Substitutions in a minibinder against a Halieaceae glycine zipper domain-containing protein

A glycine lies among acidic residues on one helix of the target, a glycine zipper domain-containing protein from Halieaceae. Having no side chain, it leaves the backbone open to an approaching partner, here a 74-residue minibinder.

Target sequence: MYLVLQRLLLTATLAVGITACSTESTRGAAQGAAGGAAVGAIGGMVSALVFGGSVSDAAARGAVWGGSTGAVTGGIHGAKKGESAREAESRRVAAEMEKLRSKIGDDAYRGLEALARCKHSVAVAYAEAAQTNKNYDYALSGYWLEVMSVAETDGESAAEAMLPELVERDSKLTSVGQARVLLVEVIGDLEDVREESGTDRTCSA

Starting binder: MREFTSEEIREFGRFMRFFRKEVRKRGIKNPRGSFDELLDEFFRKRHGGSPPSPEERALFRRLLDQLFPNEPLR

Structure prediction before any mutation:
Amino acid sequence: MYLVLQRLLLTATLAVGITACSTESTRGAAQGAAGGAAVGAIGGMVSALVFGGSVSDAAARGAVWGGSTGAVTGGIHGAKKGESAREAESRRVAAEMEKLRSKIGDDAYRGLEALARCKHSVAVAYAEAAQTNKNYDYALSGYWLEVMSVAETDGESAAEAMLPELVERDSKLTSVGQARVLLVEVIGDLEDVREESGTDRTCSA
Amino acid sequence: MREFTSEEIREFGRFMRFFRKEVRKRGIKNPRGSFDELLDEFFRKRHGGSPPSPEERALFRRLLDQLFPNEPLR
């Protein structure tokens, strides 16, 4: 039995335990910052897949405003009068997230948040709910989120099986081959998102 | 349309991801003019330093033309 190990645990618990609310706040803030970057990146991806644009470019922009910009510029300077660059950026991020929610609907947005946190079964449940919506963009957003979730949990071949229906749902797609190329790009971008957020590419521990 | 194998489409997808990222990273103003050069670089990275064969190059051009005929590359 190692006294050094017990001291390290006590010291880590004490440092983290003096900040016990801070331990969960620090863990929550780290997961929130990583989750924010993932939400931003995946949100960008979905936006490009549904509304047009470069998936990888939108993912990169989303990651910056969703997490790393907020984390890097997240000072303790919170004066509301004389708005700081941090507060202006936070407001811009909140506005972008609200815009995304309005474009893809509440169900797809909750699926996106769940996927960002590696809660794949929750993400699929919300994605399936979104797919029942009469709004074309909401339903398509939901279907893409389900494809992404399946790709991470069950692999590329399982996600490939969903592509014939994707082509039926997405009027911009003319063939399964085109959809498959997009899927390869999406999987690569998801792997980058997980690597940058400090989770593995499958979100496993 | 000619049927492509799943592996051909997957490899083309990896190329398209690489290509679009390099165009953005390097600030390439004429992506179409860089297709062959970036394809050479992609193959060298993935296939032990060898550029694509003429057949492989023709394949990737057909994939681009058939799957993404309206991309800025064309």
């Amino acid at each position: 039995m190692y006294l050094v190990l017990q001291r390290l645990l006590l010291t880590a618990t004490l440092a983290v335990g003096i900040t016990a609310c801070s331990t969960e706040s620090t863990r929550g803030a780290a997961q929130g910052a990583a989750g924010g970057a993932a939400v931003g990146a995946i949100g960008g991806m979905v936006s490009a897949l549904v509304f047009g644009g470069s998936v990888s470019d939108a993912a990169a922009r989303g990651a910056v405003w969703g997490g790393s910009t907020g984390a890097v510029t997240g000072g303790i300077h919170g004066a509301k009068k004389g708005e700081s660059a941090r507060e202006a950026e936070s407001r811009r991020v909140a506005a972008e997230m609200e815009k995304l929610r309005s474009k893809i609907g509440d169900d797809a947005y909750r699926g996106l948040e769940a996927l960002a946190r590696c809660k794949h079964s929750v993400a699929v449940a919300y994605a399936e709910a979104a797919q029942t919506n009469k709004n074309y963009d909401y339903a398509l957003s939901g279907y893409w989120l389900e494809v992404m979730s399946v790709a991470e949990t069950d692999g590329e071949s399982a996600a490939e099986a969903m592509l014939p229906e994707l082509v039926e749902r997405d009027s911009k797609l003319t063939s399964v081959g085109q959809a498959r190329v997009l899927l390869v790009e999406v999987i690569g971008d998801l792997e980058d998102v997980r690597e940058e957020s400090g989770t593995d590419r499958t979100c496993s521990a | 349309m000619r049927e492509f194998t799943s592996e051909e489409i997957r490899e083309f997808g990896r190329f398209m991801r690489f290509f679009r990222k390099e165009v953005r990273k390097r600030g390439i103003k004429n992506p179409r003019g860089s297709f062959d050069e970036l394809l050479d670089e992609f193959f060298r990275k993935r296939h032990g330093g060898s550029p694509p064969s003429p057949e492989e190059r023709a394949l990737f051009r057909r994939l681009l033309d058939q799957l993404f005929p309206n991309e800025p590359l064309r």

The binder's first helix runs along the target from Arg180, past Val181 and Val184, to that glycine, Gly188, and its neighbours Glu185, Asp189 and Asp192. The end of its third helix lies by the target's Gly177 and leads into a C-terminal tail. All structures and outcomes are computed, reflecting predicted interface quality without experimental support. Each design is built on and compared with the best so far, the working design. Substituted residues are always the binder's, and the partners they touch are the target's.

1. Ser6Asn replaces a hydrogen bond donor or acceptor paired with Arg180, and Phe68Gly removes a ring lying against Gln178 and Val181. What follows for predicted binding is severe impairment. The binder cannot be placed reliably. Lost packing and a more flexible tail may be responsible, but the substitutions cannot be separated.

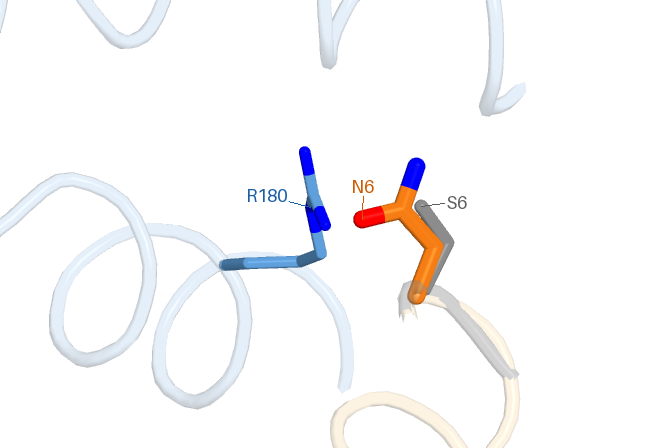
Ser6Asn near Arg180, overlaid on the earlier pose, with the old side chain gray, the new one orange and target residues blue. The close-ups each come from a single predicted structure, whose polar contacts are dashed; the description keeps to bonds found in a majority of the models.

2. Leu67Phe enlarges a residue that rests on Gly177 and hydrogen-bonds through its backbone to Gln178. With it in place, the modelled binder plausibly binds much worse. No dependable pose emerges, so the contacts cannot explain why the ring fares poorly in this background.

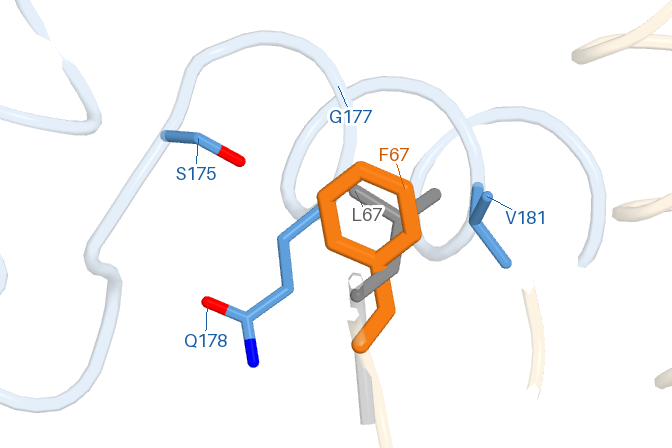
Leu67Phe overlaid on the earlier pose, beside Gly177, Gln178 and Val181.

3. Leu67Ile alters the same residue, while Arg17Val replaces an arginine that packs against Glu185 and Gly188, hydrogen-bonds to the Gly188 backbone and forms salt bridges with Asp189 and Asp192. Predicted engagement falls sharply, and the pose is uncertain. Valine cannot supply those polar bonds, though isoleucine may share responsibility.

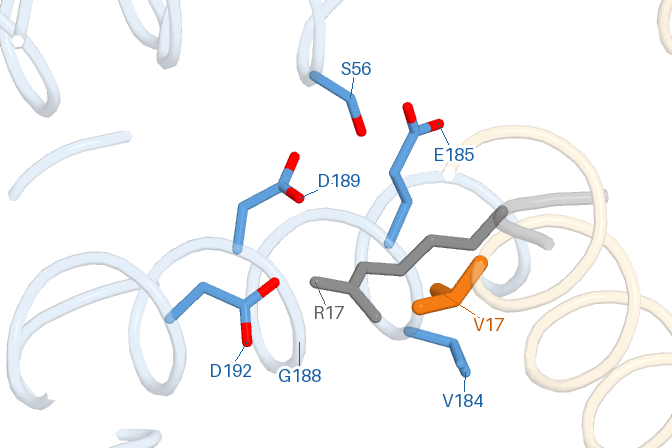
Arg17Val among Glu185, Gly188, Asp189 and Asp192.

4. Leu67Thr and Phe68Thr put small polar groups where hydrophobic side chains meet Gly177, Gln178 and Val181. The predicted consequence is weaker binding, with no well-defined pose. Two threonines probably cover this patch too thinly.

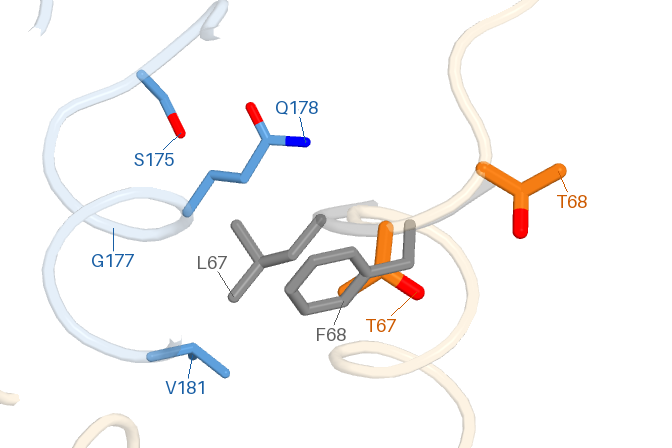
Leu67Thr and Phe68Thr overlaid on the earlier pose, near Gly177, Gln178 and Val181.

5. Arg17His exchanges the arginine bridging Asp189 and Asp192 for a compact polar ring. The binder is now expected to bind far better, and this becomes the working design. Histidine keeps the packing and the Gly188 backbone bond, packs against Asp189, and hydrogen-bonds to both aspartates. The binder's Ile9 gains contact with Gly177, and its Met16 and Arg20 pack against Glu185. The ring may fit the space over the glycine more snugly while still satisfying the acids.

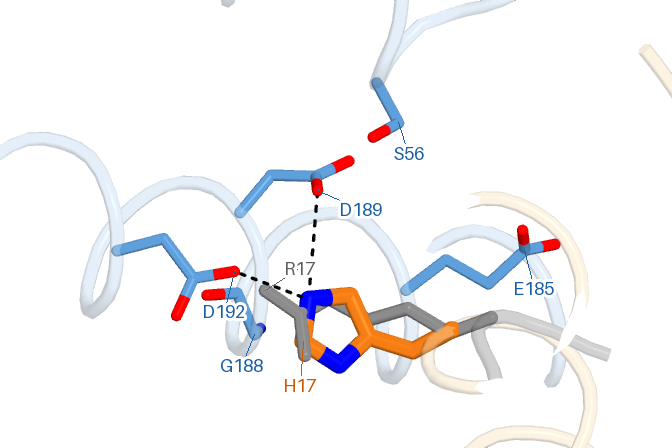
Arg17His with Glu185, Gly188, Asp189 and Asp192.

6. Gly13Ser adds a side chain where the binder just grazes Val181, Val184 and Glu185, and His17Asn replaces the ring over Gly188. Modelled engagement fades markedly, leaving no trustworthy pose. Serine may crowd the closely approaching helices, or asparagine may fail to reproduce the histidine's bonds.

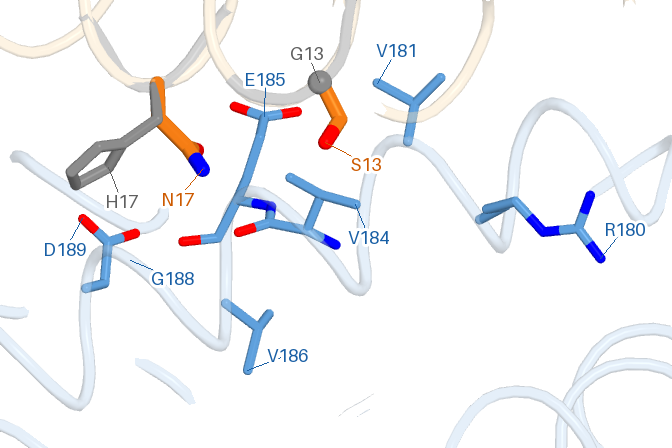
His17Asn and Gly13Ser overlaid on the earlier pose, facing Val181, Val184, Glu185 and Gly188.

7. Arg20Tyr replaces a salt-bridge partner of Glu185. Arg74Ala shortens the terminal residue, which bonds through its backbone to Ser54 and lies near the like-charged Arg61. The prediction is substantial impairment, without a secure placement. Removing two positive charges may be costly against a largely acidic site.

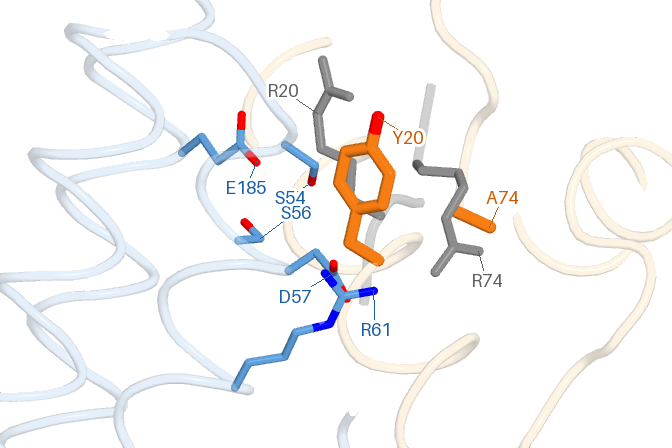
Arg20Tyr and Arg74Ala near Ser54, Asp57, Arg61 and Glu185.

8. Met16Trp enlarges a residue resting on Val181 and Glu185, and is paired with Leu67Phe beside Gly177 and Gln178. The modelled binder plausibly binds worse. Phenylalanine packs against Gly177, Gln178 and Val181, but tryptophan only brushes Glu185, and the binder's Ser6 and Arg74 lose hydrogen bonds. Lost methionine packing may contribute, although it is not tested alone.

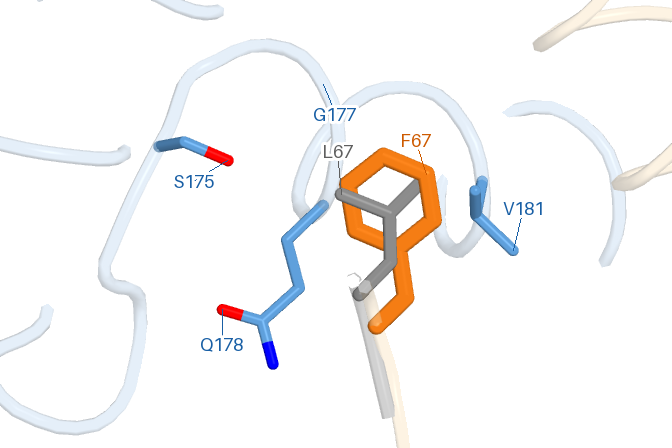
Leu67Phe beside Gly177, Gln178 and Val181.

9. Phe12Leu trims a side chain lying on Val181. Predicted engagement remains about steady, and the working design is retained. Leucine keeps the contact while peripheral interactions come and go, suggesting that this valine needs hydrophobic cover but not an aromatic ring.

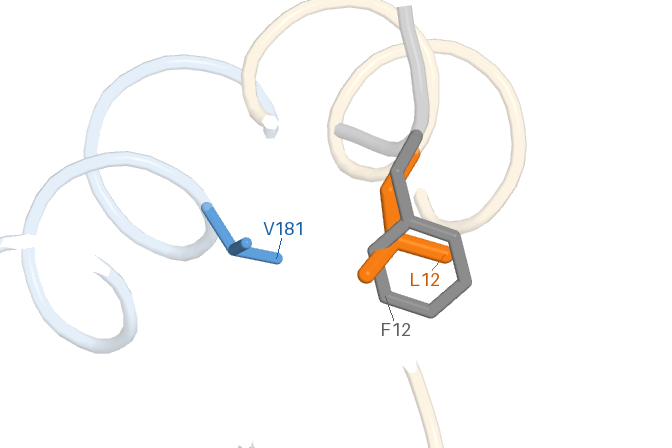
Phe12Leu against Val181.

10. Arg10Asn removes a charge that pairs with Glu160 but lies near Arg180, on a residue that also touches Val184. No net effect on binding is predicted, and the substitution is not kept. Asparagine still meets Val184. Losing the salt bridge may be offset by relief of the repulsion.

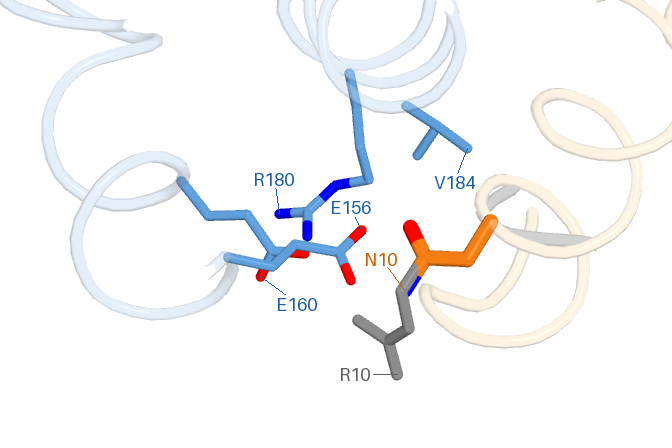
Arg10Asn among Glu156, Glu160, Arg180 and Val184.

11. His17Phe replaces the ring bonded to Gly188, Asp189 and Asp192, and Phe68Val reduces the side chain on Gln178 and Val181. The binder is expected to bind much worse, and its position is unresolved. Phenylalanine offers a ring without hydrogen-bonding groups, a likely handicap here, though the valine may also matter.

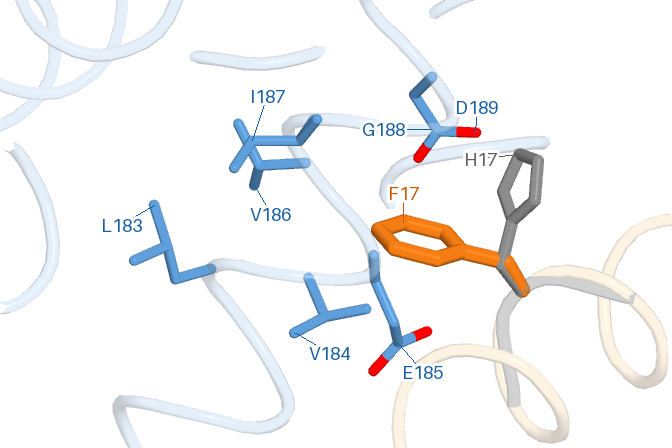
His17Phe overlaid on the earlier pose, near Glu185, Gly188 and Asp189.

12. His17Ser alone shortens the residue spanning Gly188 and the two aspartates. Computed engagement drops steeply, and no reliable pose is found. Polarity by itself appears insufficient, as serine is probably too short to both cover the glycine and reach the acids.

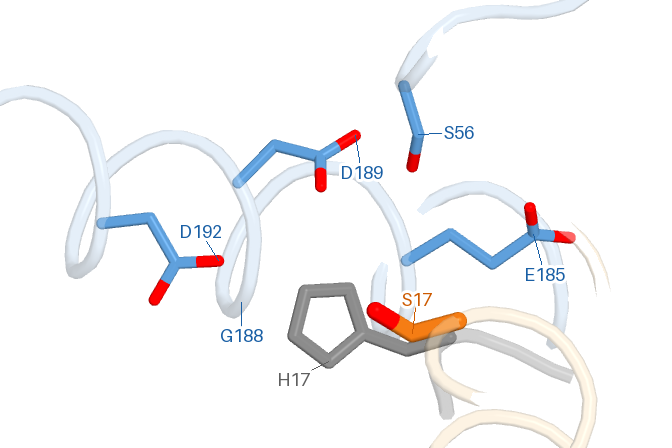
His17Ser with Glu185, Gly188, Asp189 and Asp192.

13. Gly13Lys introduces a long side chain where the helices nearly meet at Val181, Val184 and Glu185, and Arg14Ile changes a residue in glancing contact with Val184. Severe impairment is predicted, with no settled pose. As with serine, crowding at position 13 is plausible, but neither design isolates it.

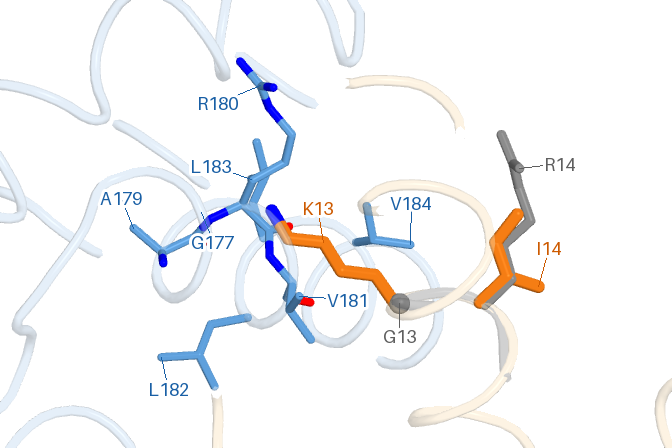
Arg14Ile and Gly13Lys overlaid on the earlier pose, near Arg180, Val181 and Val184.

14. Ile9Val shortens a side chain on Gly177 and Arg180, while Phe68Arg puts a charge in place of the ring on Gln178 and Val181. The modelled binder plausibly binds better and becomes the working design. Valine keeps both contacts. Arginine packs against Val181 and reaches Glu185, while the binder's Arg20 switches from Glu185 to Asp57. Combining packing with a complementary charge may help, although the credit belongs to the pair.

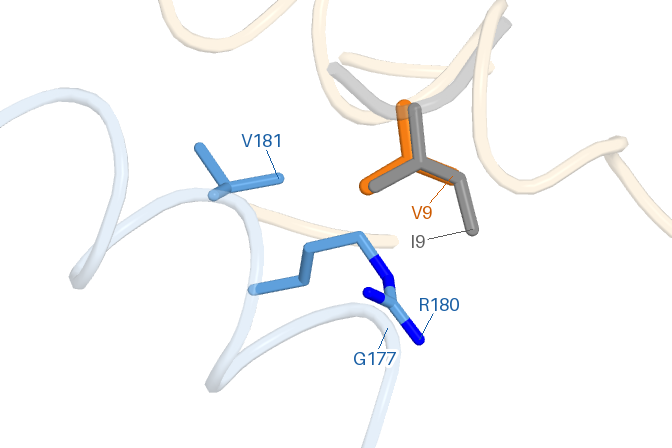
Ile9Val beside Gly177, Arg180 and Val181.

15. Val9Ile restores the larger residue on Gly177 and Arg180, and Leu67Phe replaces a leucine now touching Gly177, Gln178 and Val181. Predicted engagement holds roughly level, so neither is adopted. Isoleucine adds contact with Val181, and phenylalanine keeps the leucine's partners. The ring can apparently be accommodated here, unlike in design 2, so its effect seems to depend on the surrounding sequence.

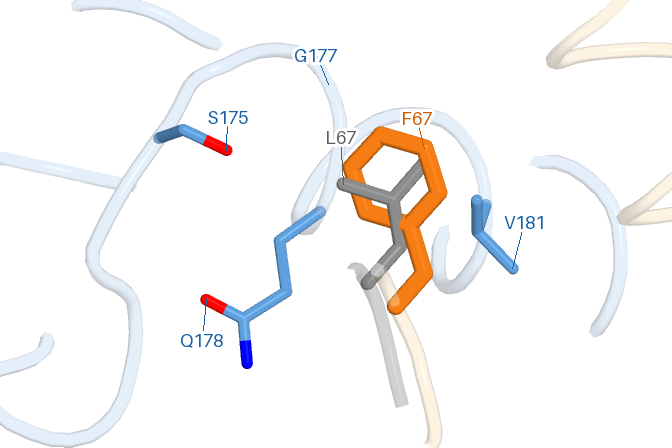
Leu67Phe with Gly177, Gln178 and Val181.

16. Phe12Trp enlarges the ring resting on Val181. A large loss of binding is predicted, and the binder finds no convincing placement. Since leucine and phenylalanine both serve here, tryptophan probably exceeds the available space.

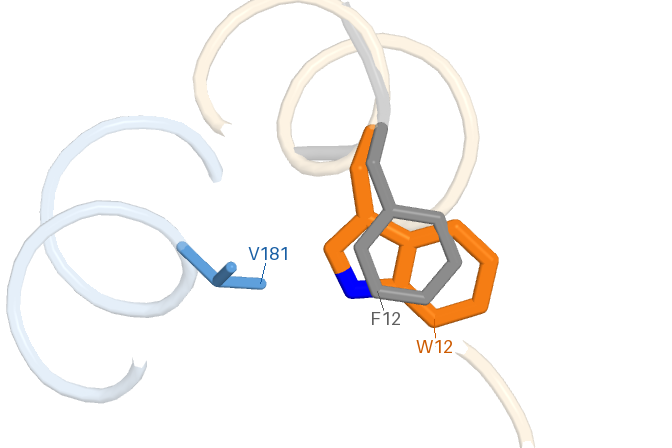
Phe12Trp overlaid on the earlier pose, next to Val181.

17. Glu71Arg and Leu73Gln change two tail residues that have no persistent target contact. The binder is expected to bind better, and both enter the working design. Arg71 packs against Leu49 and Leu182, hydrogen-bonds to the Leu49 backbone and pairs its own backbone with that of Gly53, despite the nearby positive charge of Lys172. Gln73 hydrogen-bonds to the Gly52 backbone. The binder's Pro69 gains contact with Val181, while its Arg68 leaves Val181 and Glu185 and its Arg20 returns to Glu185. Together, the substitutions seem to fasten the tail to exposed target backbone.

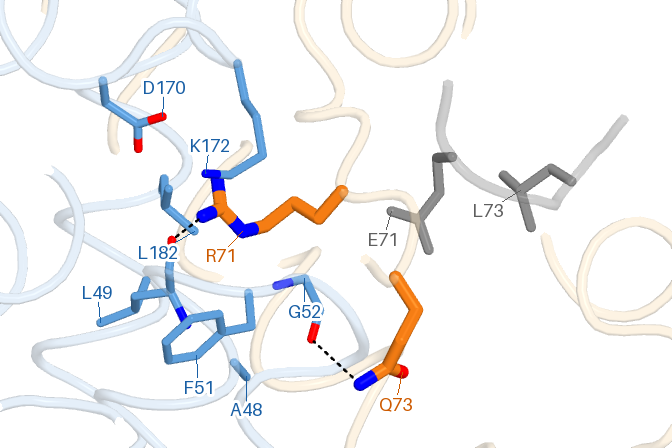
Glu71Arg and Leu73Gln near Leu49, Gly52, Lys172 and Leu182, with the old binder overlaid on the new pose.

18. Leu67Asp places an acid on Gly177 and Val181. Arg74Lys replaces a residue that now hydrogen-bonds to the backbone of Val50 and Phe51, packs against Phe51 and forms a salt bridge with Asp137. Predicted engagement weakens greatly, and the working design stands. Aspartate scarcely reaches Val181, lysine holds no lasting contact, and the binder's Pro69 loses its packing on Val181 and Leu182. Either a charge on the nonpolar patch or loss of the arginine's broad bonding group could loosen the tail.

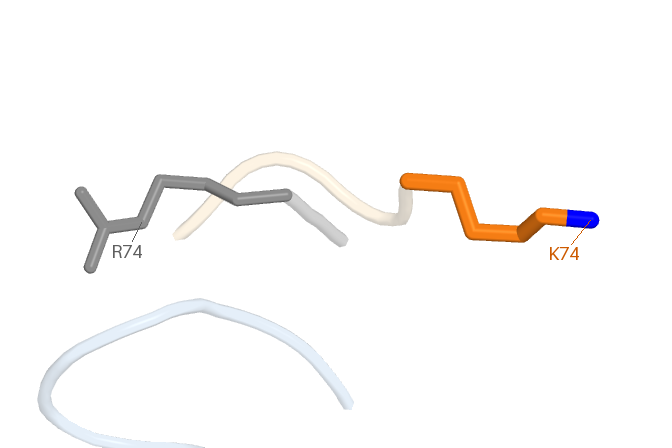
Arg74Lys, with the old binder overlaid on the new pose and no target residue close enough to draw.

Design 17 is the best overall, carrying Ile9Val, Arg17His, Phe68Arg, Glu71Arg and Leu73Gln. Its interface is modelled with confidence, and it is predicted to bind far better than the starting binder.

Final binder: MREFTSEEVREFGRFMHFFRKEVRKRGIKNPRGSFDELLDEFFRKRHGGSPPSPEERALFRRLLDQLRPNRPQR

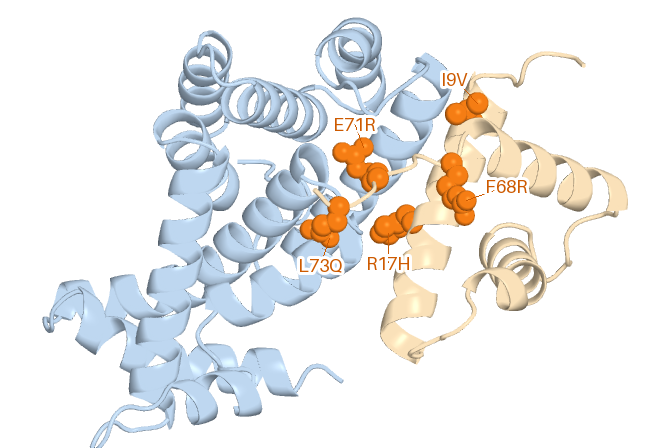
The final complex, with the target pale blue, the binder pale orange and side chains that differ from the start as orange spheres.

The predictions favor, above all, histidine at binder position 17, where it covers the target's Gly188 and hydrogen-bonds to its backbone and to Asp189 and Asp192. Around the target's Gly177 and Val181 they favor moderate hydrophobic side chains: valine or isoleucine at binder position 9, phenylalanine or leucine at 12, and leucine at 67. The best design also retains Gly13 and Met16, and its Arg20, Lys21 and Arg24 complement the target's Glu185, Asp192 and Asp57, whereas the charge at position 10 appears dispensable. In the tail, the predictions favor Arg68, introduced alongside Val9, and long hydrogen-bonding side chains at 71, 73 and 74, which meet the target's backbone from Leu49 to Gly53.

The clearest things to avoid, on these predictions, are serine at position 17 and tryptophan at 12. Evidence from paired substitutions also cautions against asparagine or nonpolar residues at 17, any side chain at 13, tryptophan at 16, small polar or acidic residues at 67, small residues at 68, and replacing the arginines at 20 and 74.